# A nanobody against ParE, mutation by mutation

The target, plasmid stabilization system protein ParE from Propionibacteriaceae: MSRPLHYSPEALAQLDELEIYLVERAGPRIADAYLDRLLAYCDRLAEDPIVGHHRDDLLPGLMTRVFEKSRVVCFLQTSSGVHVIAIYGSGQDWEHHLRDSAP

The starting nanobody: QVQLVESGGGLVQAGGSLTLSCVASGRTDSIKVMGWFRQAPGKEREFVAAIWWASGDTNYADSVKGRFTISRDDAKNTVYLQMNSLKPEETAVYYCAASSSRYINFLEESFDYWGQGTQVTVSS

The two are predicted to dock like this:
Amino acid sequence: MSRPLHYSPEALAQLDELEIYLVERAGPRIADAYLDRLLAYCDRLAEDPIVGHHRDDLLPGLMTRVFEKSRVVCFLQTSSGVHVIAIYGSGQDWEHHLRDSAP
Amino acid sequence: QVQLVESGGGLVQAGGSLTLSCVASGRTDSIKVMGWFRQAPGKEREFVAAIWWASGDTNYADSVKGRFTISRDDAKNTVYLQMNSLKPEETAVYYCAASSSRYINFLEESFDYWGQGTQVTVSS
Repeated sequence: MSRPLHYSPEALAQLDELEIYLVERAGPRIADAYLDRLLAYCDRLAEDPIVGHHRDDLLPGLMTRVFEKSRVVCFLQTSSGVHVIAIYGSGQDWEHHLRDSAP
Repeated sequence: QVQLVESGGGLVQAGGSLTLSCVASGRTDSIKVMGWFRQAPGKEREFVAAIWWASGDTNYADSVKGRFTISRDDAKNTVYLQMNSLKPEETAVYYCAASSSRYINFLEESFDYWGQGTQVTVSS
């Protein structure tokens, strides 16, 4: 049985915004293929041994991985599964944003 | 609506191979993910493999990695499951499934459409 994979409301909103951006810039066919690859990548995080850069300095338990040099996937592993909490563009100052939005 | 029809099930000796096929019809343009589940007698239905339709990316249950291959033929709206090195414990009804969402978590509730199933029996 695969580990459950969850997306936070923030991550879902970021994925929706990304879809709109990609459709406008590259058209629906390329957007669909990119999003498929990104979501398949996230699902594999939940199945395979968890591998990523540990960033406890930003949020306790946080791990990050870079998808296709274009997106930083921020996630947590808990007893309930893998939680994707944010997906940022590689050109964003995402470390600063994440540090400021942490409780 | 989407209809899914499986074929290719049957009896095979342990160590043997089978290829399952699943043809989708209806509003197939809404399908984002297709996959396979299986249910052995007295057990819960379990995930086997999935393929994201636009990209062709795949995911597999750990128990079948390296032995099973999922693939698709976009022109025929068909997904295939090549099963090699079959084990007796893989005797089950195999179900084709499809989802209109790319956000799957390998649970049956993530899939909107189901075929009727095809029996695979692996003799020892």

The site centered on a helical face of ParE, where acidic Asp32, Asp36 and Asp43 lay among nonpolar Leu35, Leu39 and Ala40. The nanobody approached it with Lys32 of CDR1, Trp52 through Asp57 of CDR2, and Arg102, Tyr103 and Phe106 of CDR3. Every mutation below is in the nanobody, and both chains are numbered sequentially. All structures, gains and losses were computed, not measured.

## CDR2 and the acidic helical face

The first step, Ser55→Ala/Asn105→Ser, was predicted to weaken binding sharply relative to the starting design. Ser55 had rested against target Ala33 and Asp36, hydrogen-bonding to the latter through backbone, while Asn105 only grazed target Leu5. The variant could not be placed reliably, which these contacts hardly explain, since alanine keeps the same backbone.

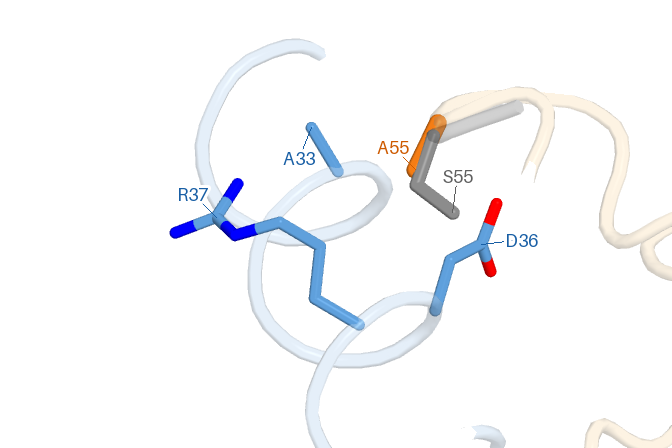
Ser55→Ala near target Ala33, Asp36 and Arg37, with the old side chain gray, the new one orange and target residues blue. Throughout, dashed lines are the polar contacts of just the one model drawn; the text follows the consensus of the predictions, so the two can differ.

Trp52→Leu/Ser55→Tyr underperformed badly in silico, with no convincing binding mode. Trp52 had spanned target Asp36, Ala40 and Asp43. Leucine offers less surface and nothing polar for those carboxylates, and tyrosine may have crowded the close approach at 55.

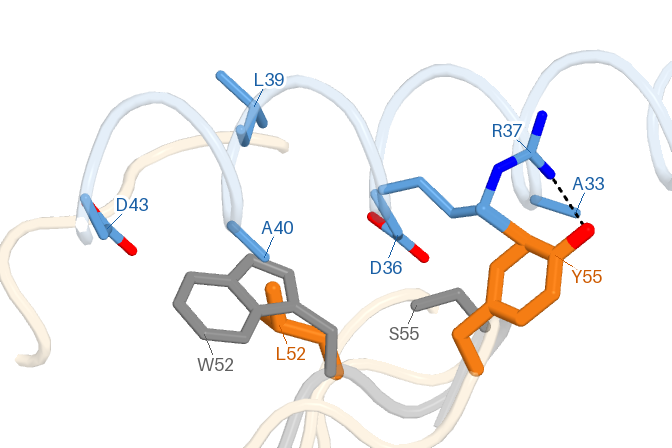
Trp52→Leu/Ser55→Tyr beside target Asp36, Ala40 and Asp43.

Trp52→Arg/Asp57→Ser was predicted to improve binding and became the parent sequence. Arg52 lay against target Leu39 and formed a salt bridge with Asp43, suiting a surface both greasy and acidic. Position 57 traded its salt bridge with target Arg44 for a hydrogen bond to Asp43. As the nanobody resettled, its Tyr103 gained a hydrogen bond to target Glu19, and its Ala54 left target Asp32.

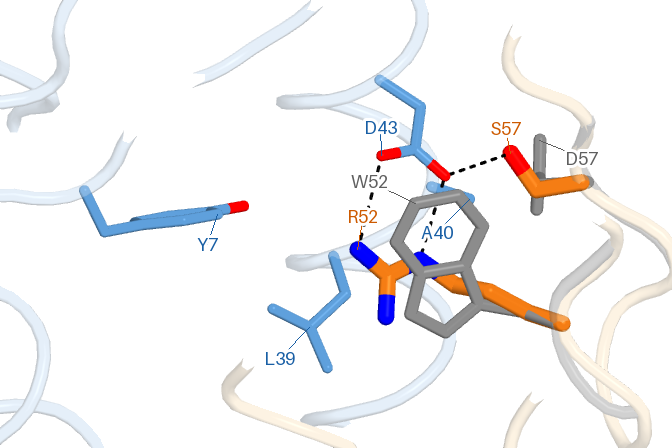
Trp52→Arg/Asp57→Ser near target Leu39, Ala40 and Asp43, with the old binder overlaid on the new pose.

For Ser55→Pro/Asn59→Ile, the predicted effect was negative, and the binding mode became uncertain. Ser55 had been only lightly engaged in this parent, but proline restricts the backbone. Isoleucine, meanwhile, could not reproduce the hydrogen bond from Asn59 to target Asp43.

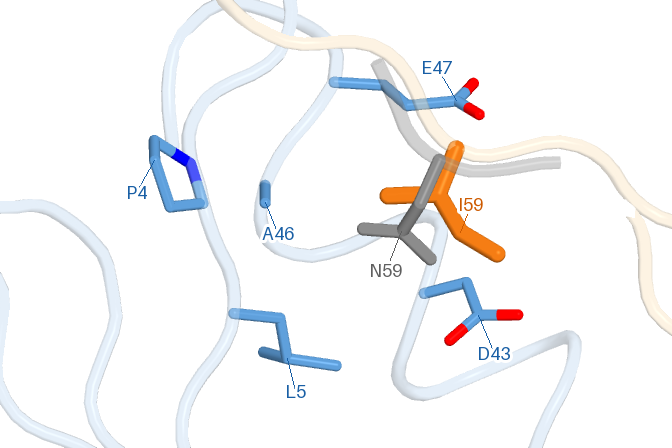
Asn59→Ile near target Asp43 and Glu47.

## CDR2 together with CDR3

Arg52→Phe/Tyr103→Phe was computed to be strongly unfavorable, yielding no dependable complex. It removed both the charge that paired with target Asp43 and the hydroxyl that bonded to target Glu19. Either loss could have mattered.

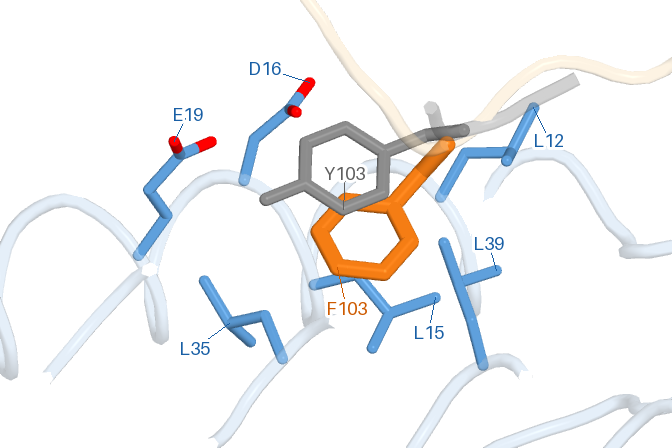
Tyr103→Phe among target Leu15, Glu19 and Leu39.

Ser55→Asp/Thr58→Lys was predicted to impair binding severely, and no clear arrangement emerged. Ser55 had skimmed target Asp36 and Ala40, and Thr58 target Asp43 and Glu47. Lysine would seem to suit its acidic neighbors, but a carboxylate at 55 may have been repelled by Asp36.

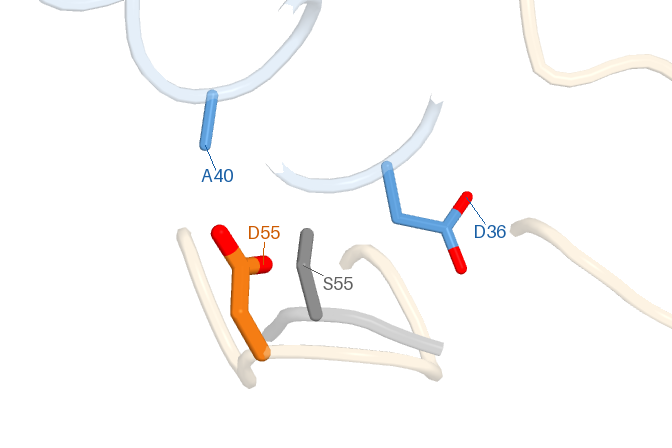
Ser55→Asp beside target Asp36 and Ala40.

Ala54→Phe/Tyr103→Val outperformed the parent sequence in silico and replaced it. With the nanobody repositioned, Phe54 extended its contact from target Asp36 to Asp32 and made a backbone hydrogen bond to Asp36. Val103 gave up tyrosine's contacts with target Leu15, Glu19 and Leu39 and nestled against Tyr7 and Leu12, a natural setting for a compact hydrophobe. The Glu19 hydrogen bond was thus dispensable here.

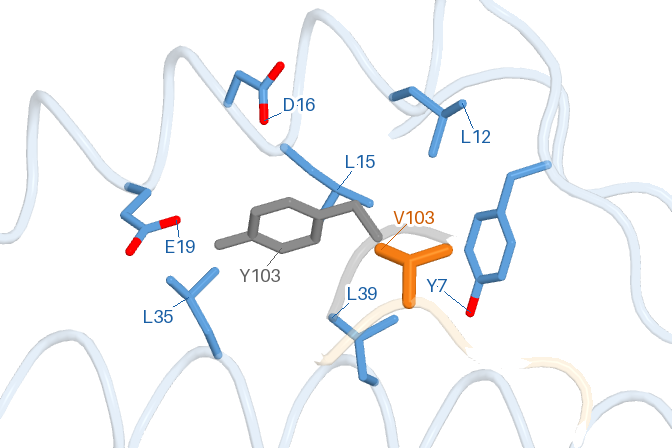
Tyr103→Val among target Tyr7, Leu12, Leu15 and Glu19.

Arg52→His/Asn59→Gln was predicted to weaken binding greatly, leaving the docking unresolved. Arg52 had run across target Asp36, Leu39 and Ala40 while pairing with Asp43, which Asn59 merely brushed. Histidine is shorter and mostly neutral, so it probably could not sustain that salt bridge.

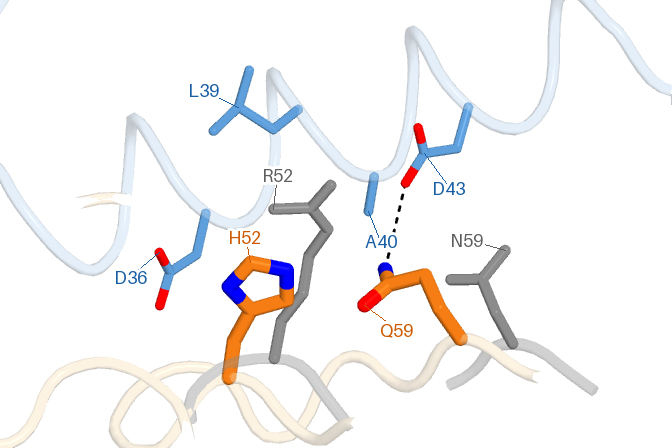
Arg52→His/Asn59→Gln near target Asp36, Leu39 and Asp43.

Thr58→Glu/Phe106→Arg underperformed in silico. Thr58 had grazed target Arg44, but Glu58 found no lasting partner. Arg106 abandoned phenylalanine's contact with target Asp43 and hydrogen-bonded to Ser2 instead. Nanobody residues 52, 54 and 103 also lost contact with target Ala40, Asp36 and Leu12, respectively, suggesting a generally looser fit.

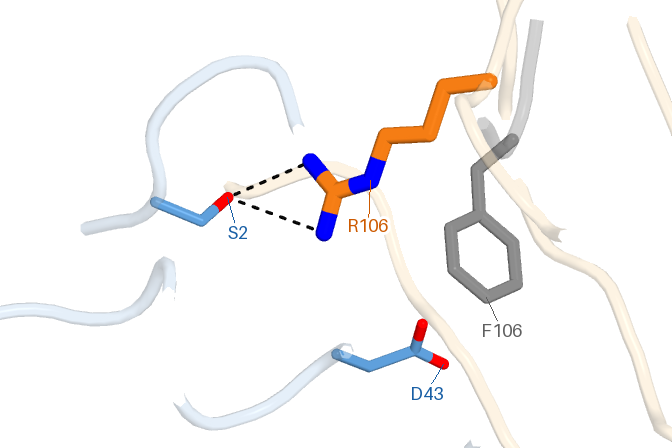
Phe106→Arg with target Ser2 and Asp43.

The predicted effect of Arg52→Lys/Val103→Trp was strongly negative, with no trustworthy placement. Lysine kept the charge but lacks the broad guanidinium group that had engaged target Asp43. Tryptophan may also have been too large for valine's niche by target Tyr7 and Leu12.

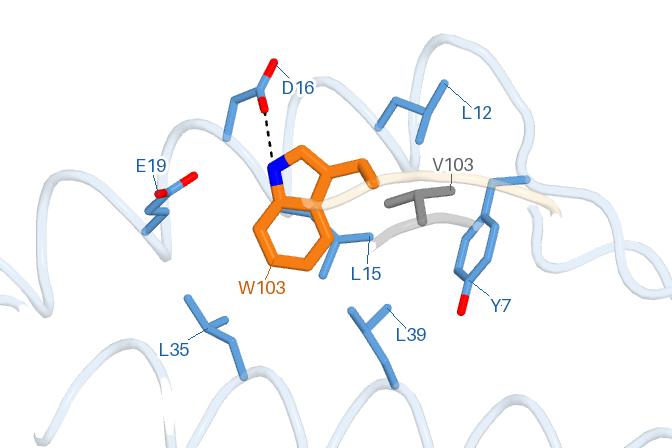
Val103→Trp among target Tyr7, Leu12 and Leu39.

## The CDR2 flank near Ala40

Ser55→Arg/Ser57→Asp was computed to be highly unfavorable and gave no well-defined complex. Ser55 had sat against target Asp36 with a backbone hydrogen bond, while Ser57 scarcely reached target Ala40. Arginine complements Asp36 in charge, but may not have fitted so close to the helix.

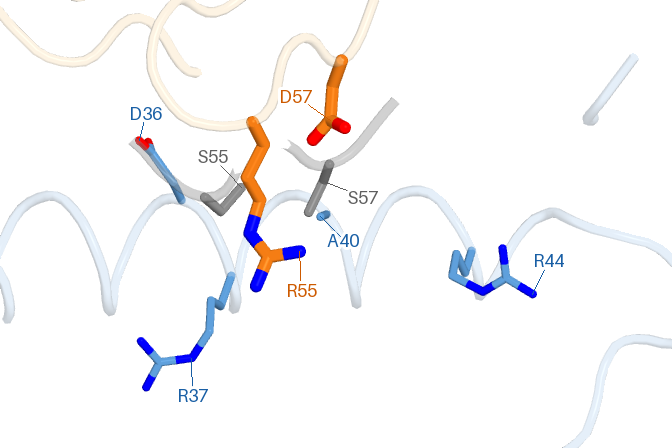
Ser55→Arg/Ser57→Asp near target Asp36, Ala40 and Arg44.

Ser57→Arg/Asn59→Tyr was predicted to impair binding substantially. Both positions had been marginal; now Arg57 formed salt bridges with target Asp43 and Glu47, and Tyr59 hydrogen-bonded to Asp43. The nanobody moved, bringing its Lys32 to target Glu19 and its Ile104 to target Tyr7 and Leu12. However, Arg52 lost target Ala40 and its Asp43 salt bridge, and Val103 lost target Tyr7. The new contacts apparently displaced more valuable ones.

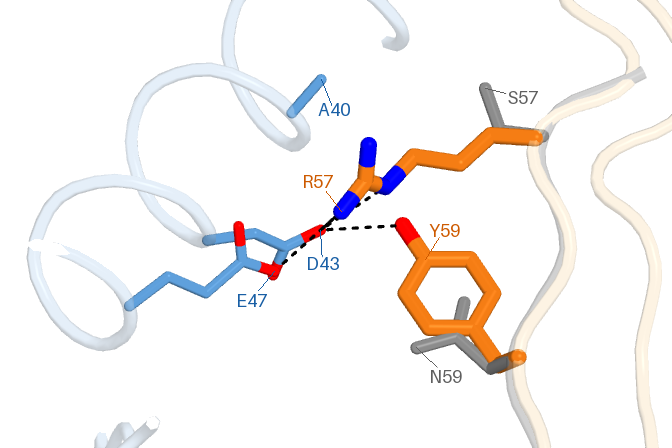
Ser57→Arg/Asn59→Tyr near target Ala40, Asp43 and Glu47, with the old binder overlaid on the new pose.

## The leucine patch and the helix beside it

Val103→Tyr/Glu109→Asn was predicted to weaken binding. The restored tyrosine touched target Leu12, Leu15 and Leu39, but neither kept valine's contact with Tyr7 nor recovered the Glu19 hydrogen bond. Position 109 had no persistent partner before or after, which points toward 103 without proving it responsible.

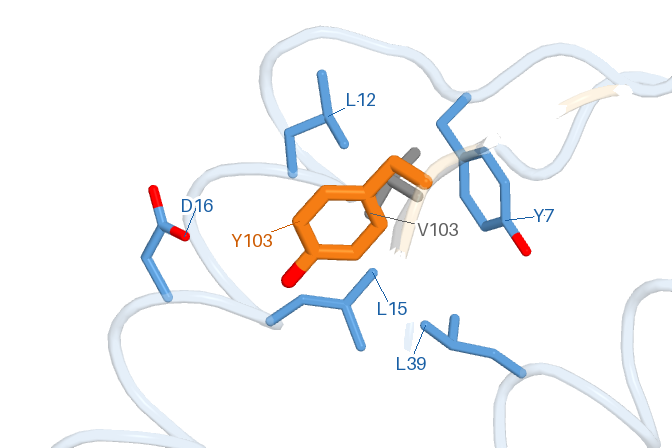
Val103→Tyr among target Tyr7, Leu12, Leu15 and Leu39.

Phe54→Gly/Ser57→Asp was predicted to strengthen binding and became the parent sequence. Gly54 shed the ring's contacts with target Asp32 and Asp36 but kept the backbone hydrogen bond to Asp36. Asp57 settled more firmly against target Ala40, which Arg52 no longer touched. The contacts do not fully explain the gain, though glycine may have eased the turn.

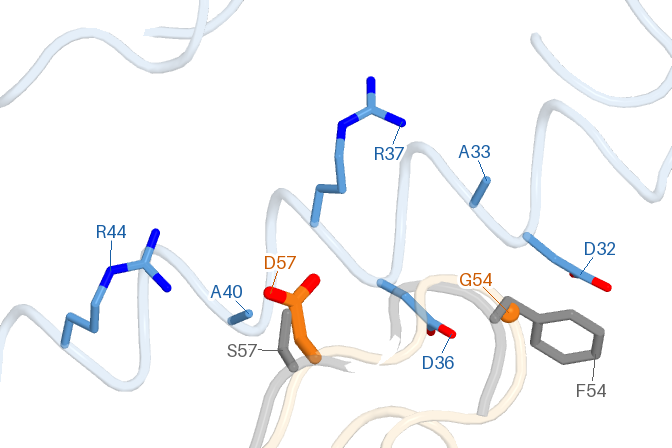
Phe54→Gly/Ser57→Asp near target Asp32, Asp36 and Ala40.

Asp57→Ser/Phe106→Ile fell far short in silico, with no reliable orientation. Asp57 had leaned on target Ala40, and Phe106 on target Asp43. Serine had served at 57 in earlier parents, so losing the flat aromatic ring is the likelier cause.

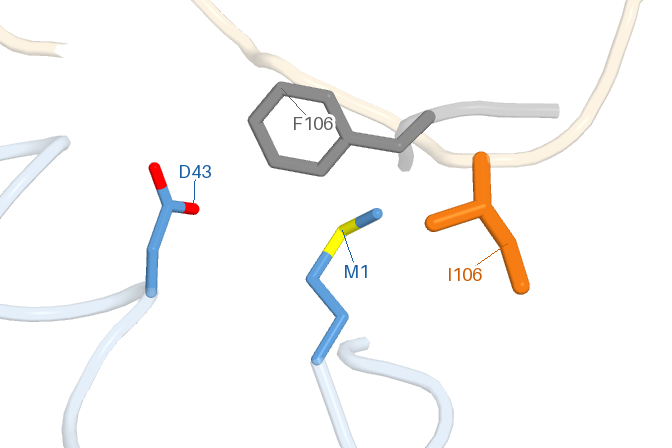
Phe106→Ile near target Met1 and Asp43, with the variant overlaid on the earlier design's pose.

Arg52→Pro/Gly54→Phe was computed to be very unfavorable, and no credible complex formed. Proline removed the salt bridge to target Asp43 and the contacts with Asp36 and Leu39. Phenylalanine at 54 had previously preserved the backbone bond to Asp36 that glycine made, so suspicion falls mainly on the proline.

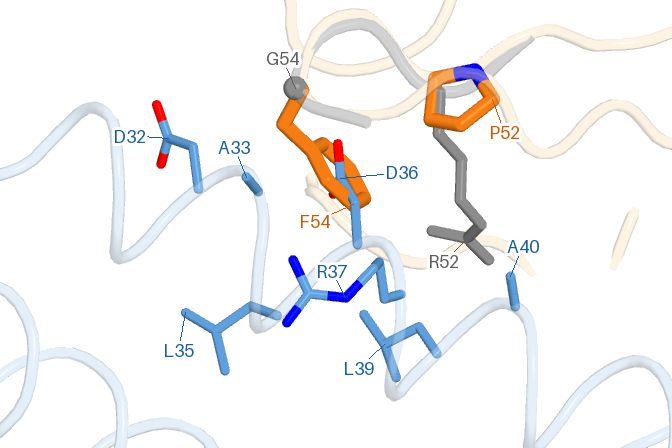
Arg52→Pro/Gly54→Phe near target Asp32, Asp36 and Leu39, with the variant overlaid on the earlier design's pose.

## The resulting interface

The best design overall came from the Phe54→Gly/Ser57→Asp step: QVQLVESGGGLVQAGGSLTLSCVASGRTDSIKVMGWFRQAPGKEREFVAAIRWGSGDTNYADSVKGRFTISRDDAKNTVYLQMNSLKPEETAVYYCAASSSRVINFLEESFDYWGQGTQVTVSS

Its net changes were Trp52→Arg/Ala54→Gly/Tyr103→Val, since position 57 had returned to aspartate. It was predicted to bind far better than the starting nanobody, with moderate confidence in the modelled interface.

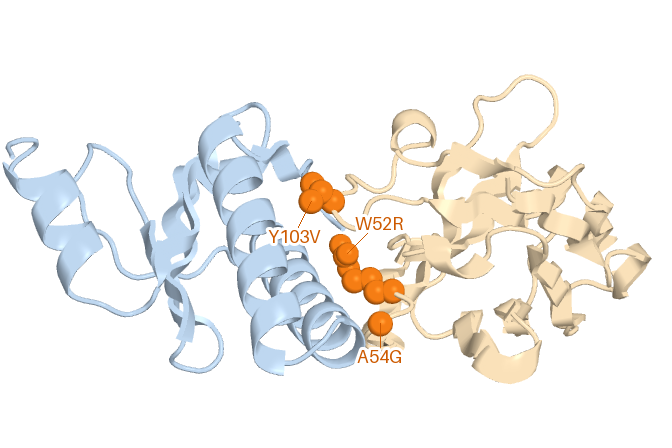
The final complex, with the target pale blue, the binder pale orange and side chains that differ from the start as orange spheres.

The predictions favored long, positively charged side chains over ParE's acidic face. Nanobody Arg52 paired with target Asp43 while lying across Leu39. The untouched Arg102 engaged target Glu19, Asp32 and Asp36, and Lys32 also paired with Asp32. They further favored a compact turn, Gly54 and Ser55, hydrogen-bonded through backbone to target Asp36, and a modest side chain at 57 over target Ala40. In CDR3, they preferred a small hydrophobe at 103 against target Tyr7, Leu12 and Leu39, and phenylalanine at 106 against Asp43.

Mutations always came in pairs, so these preferences remain inferences. Still, the predictions argued against replacing Arg52, even with lysine, changing Ser55 or Phe106, enlarging Val103, or adding side chains that compete with Arg52 for the target's Asp43.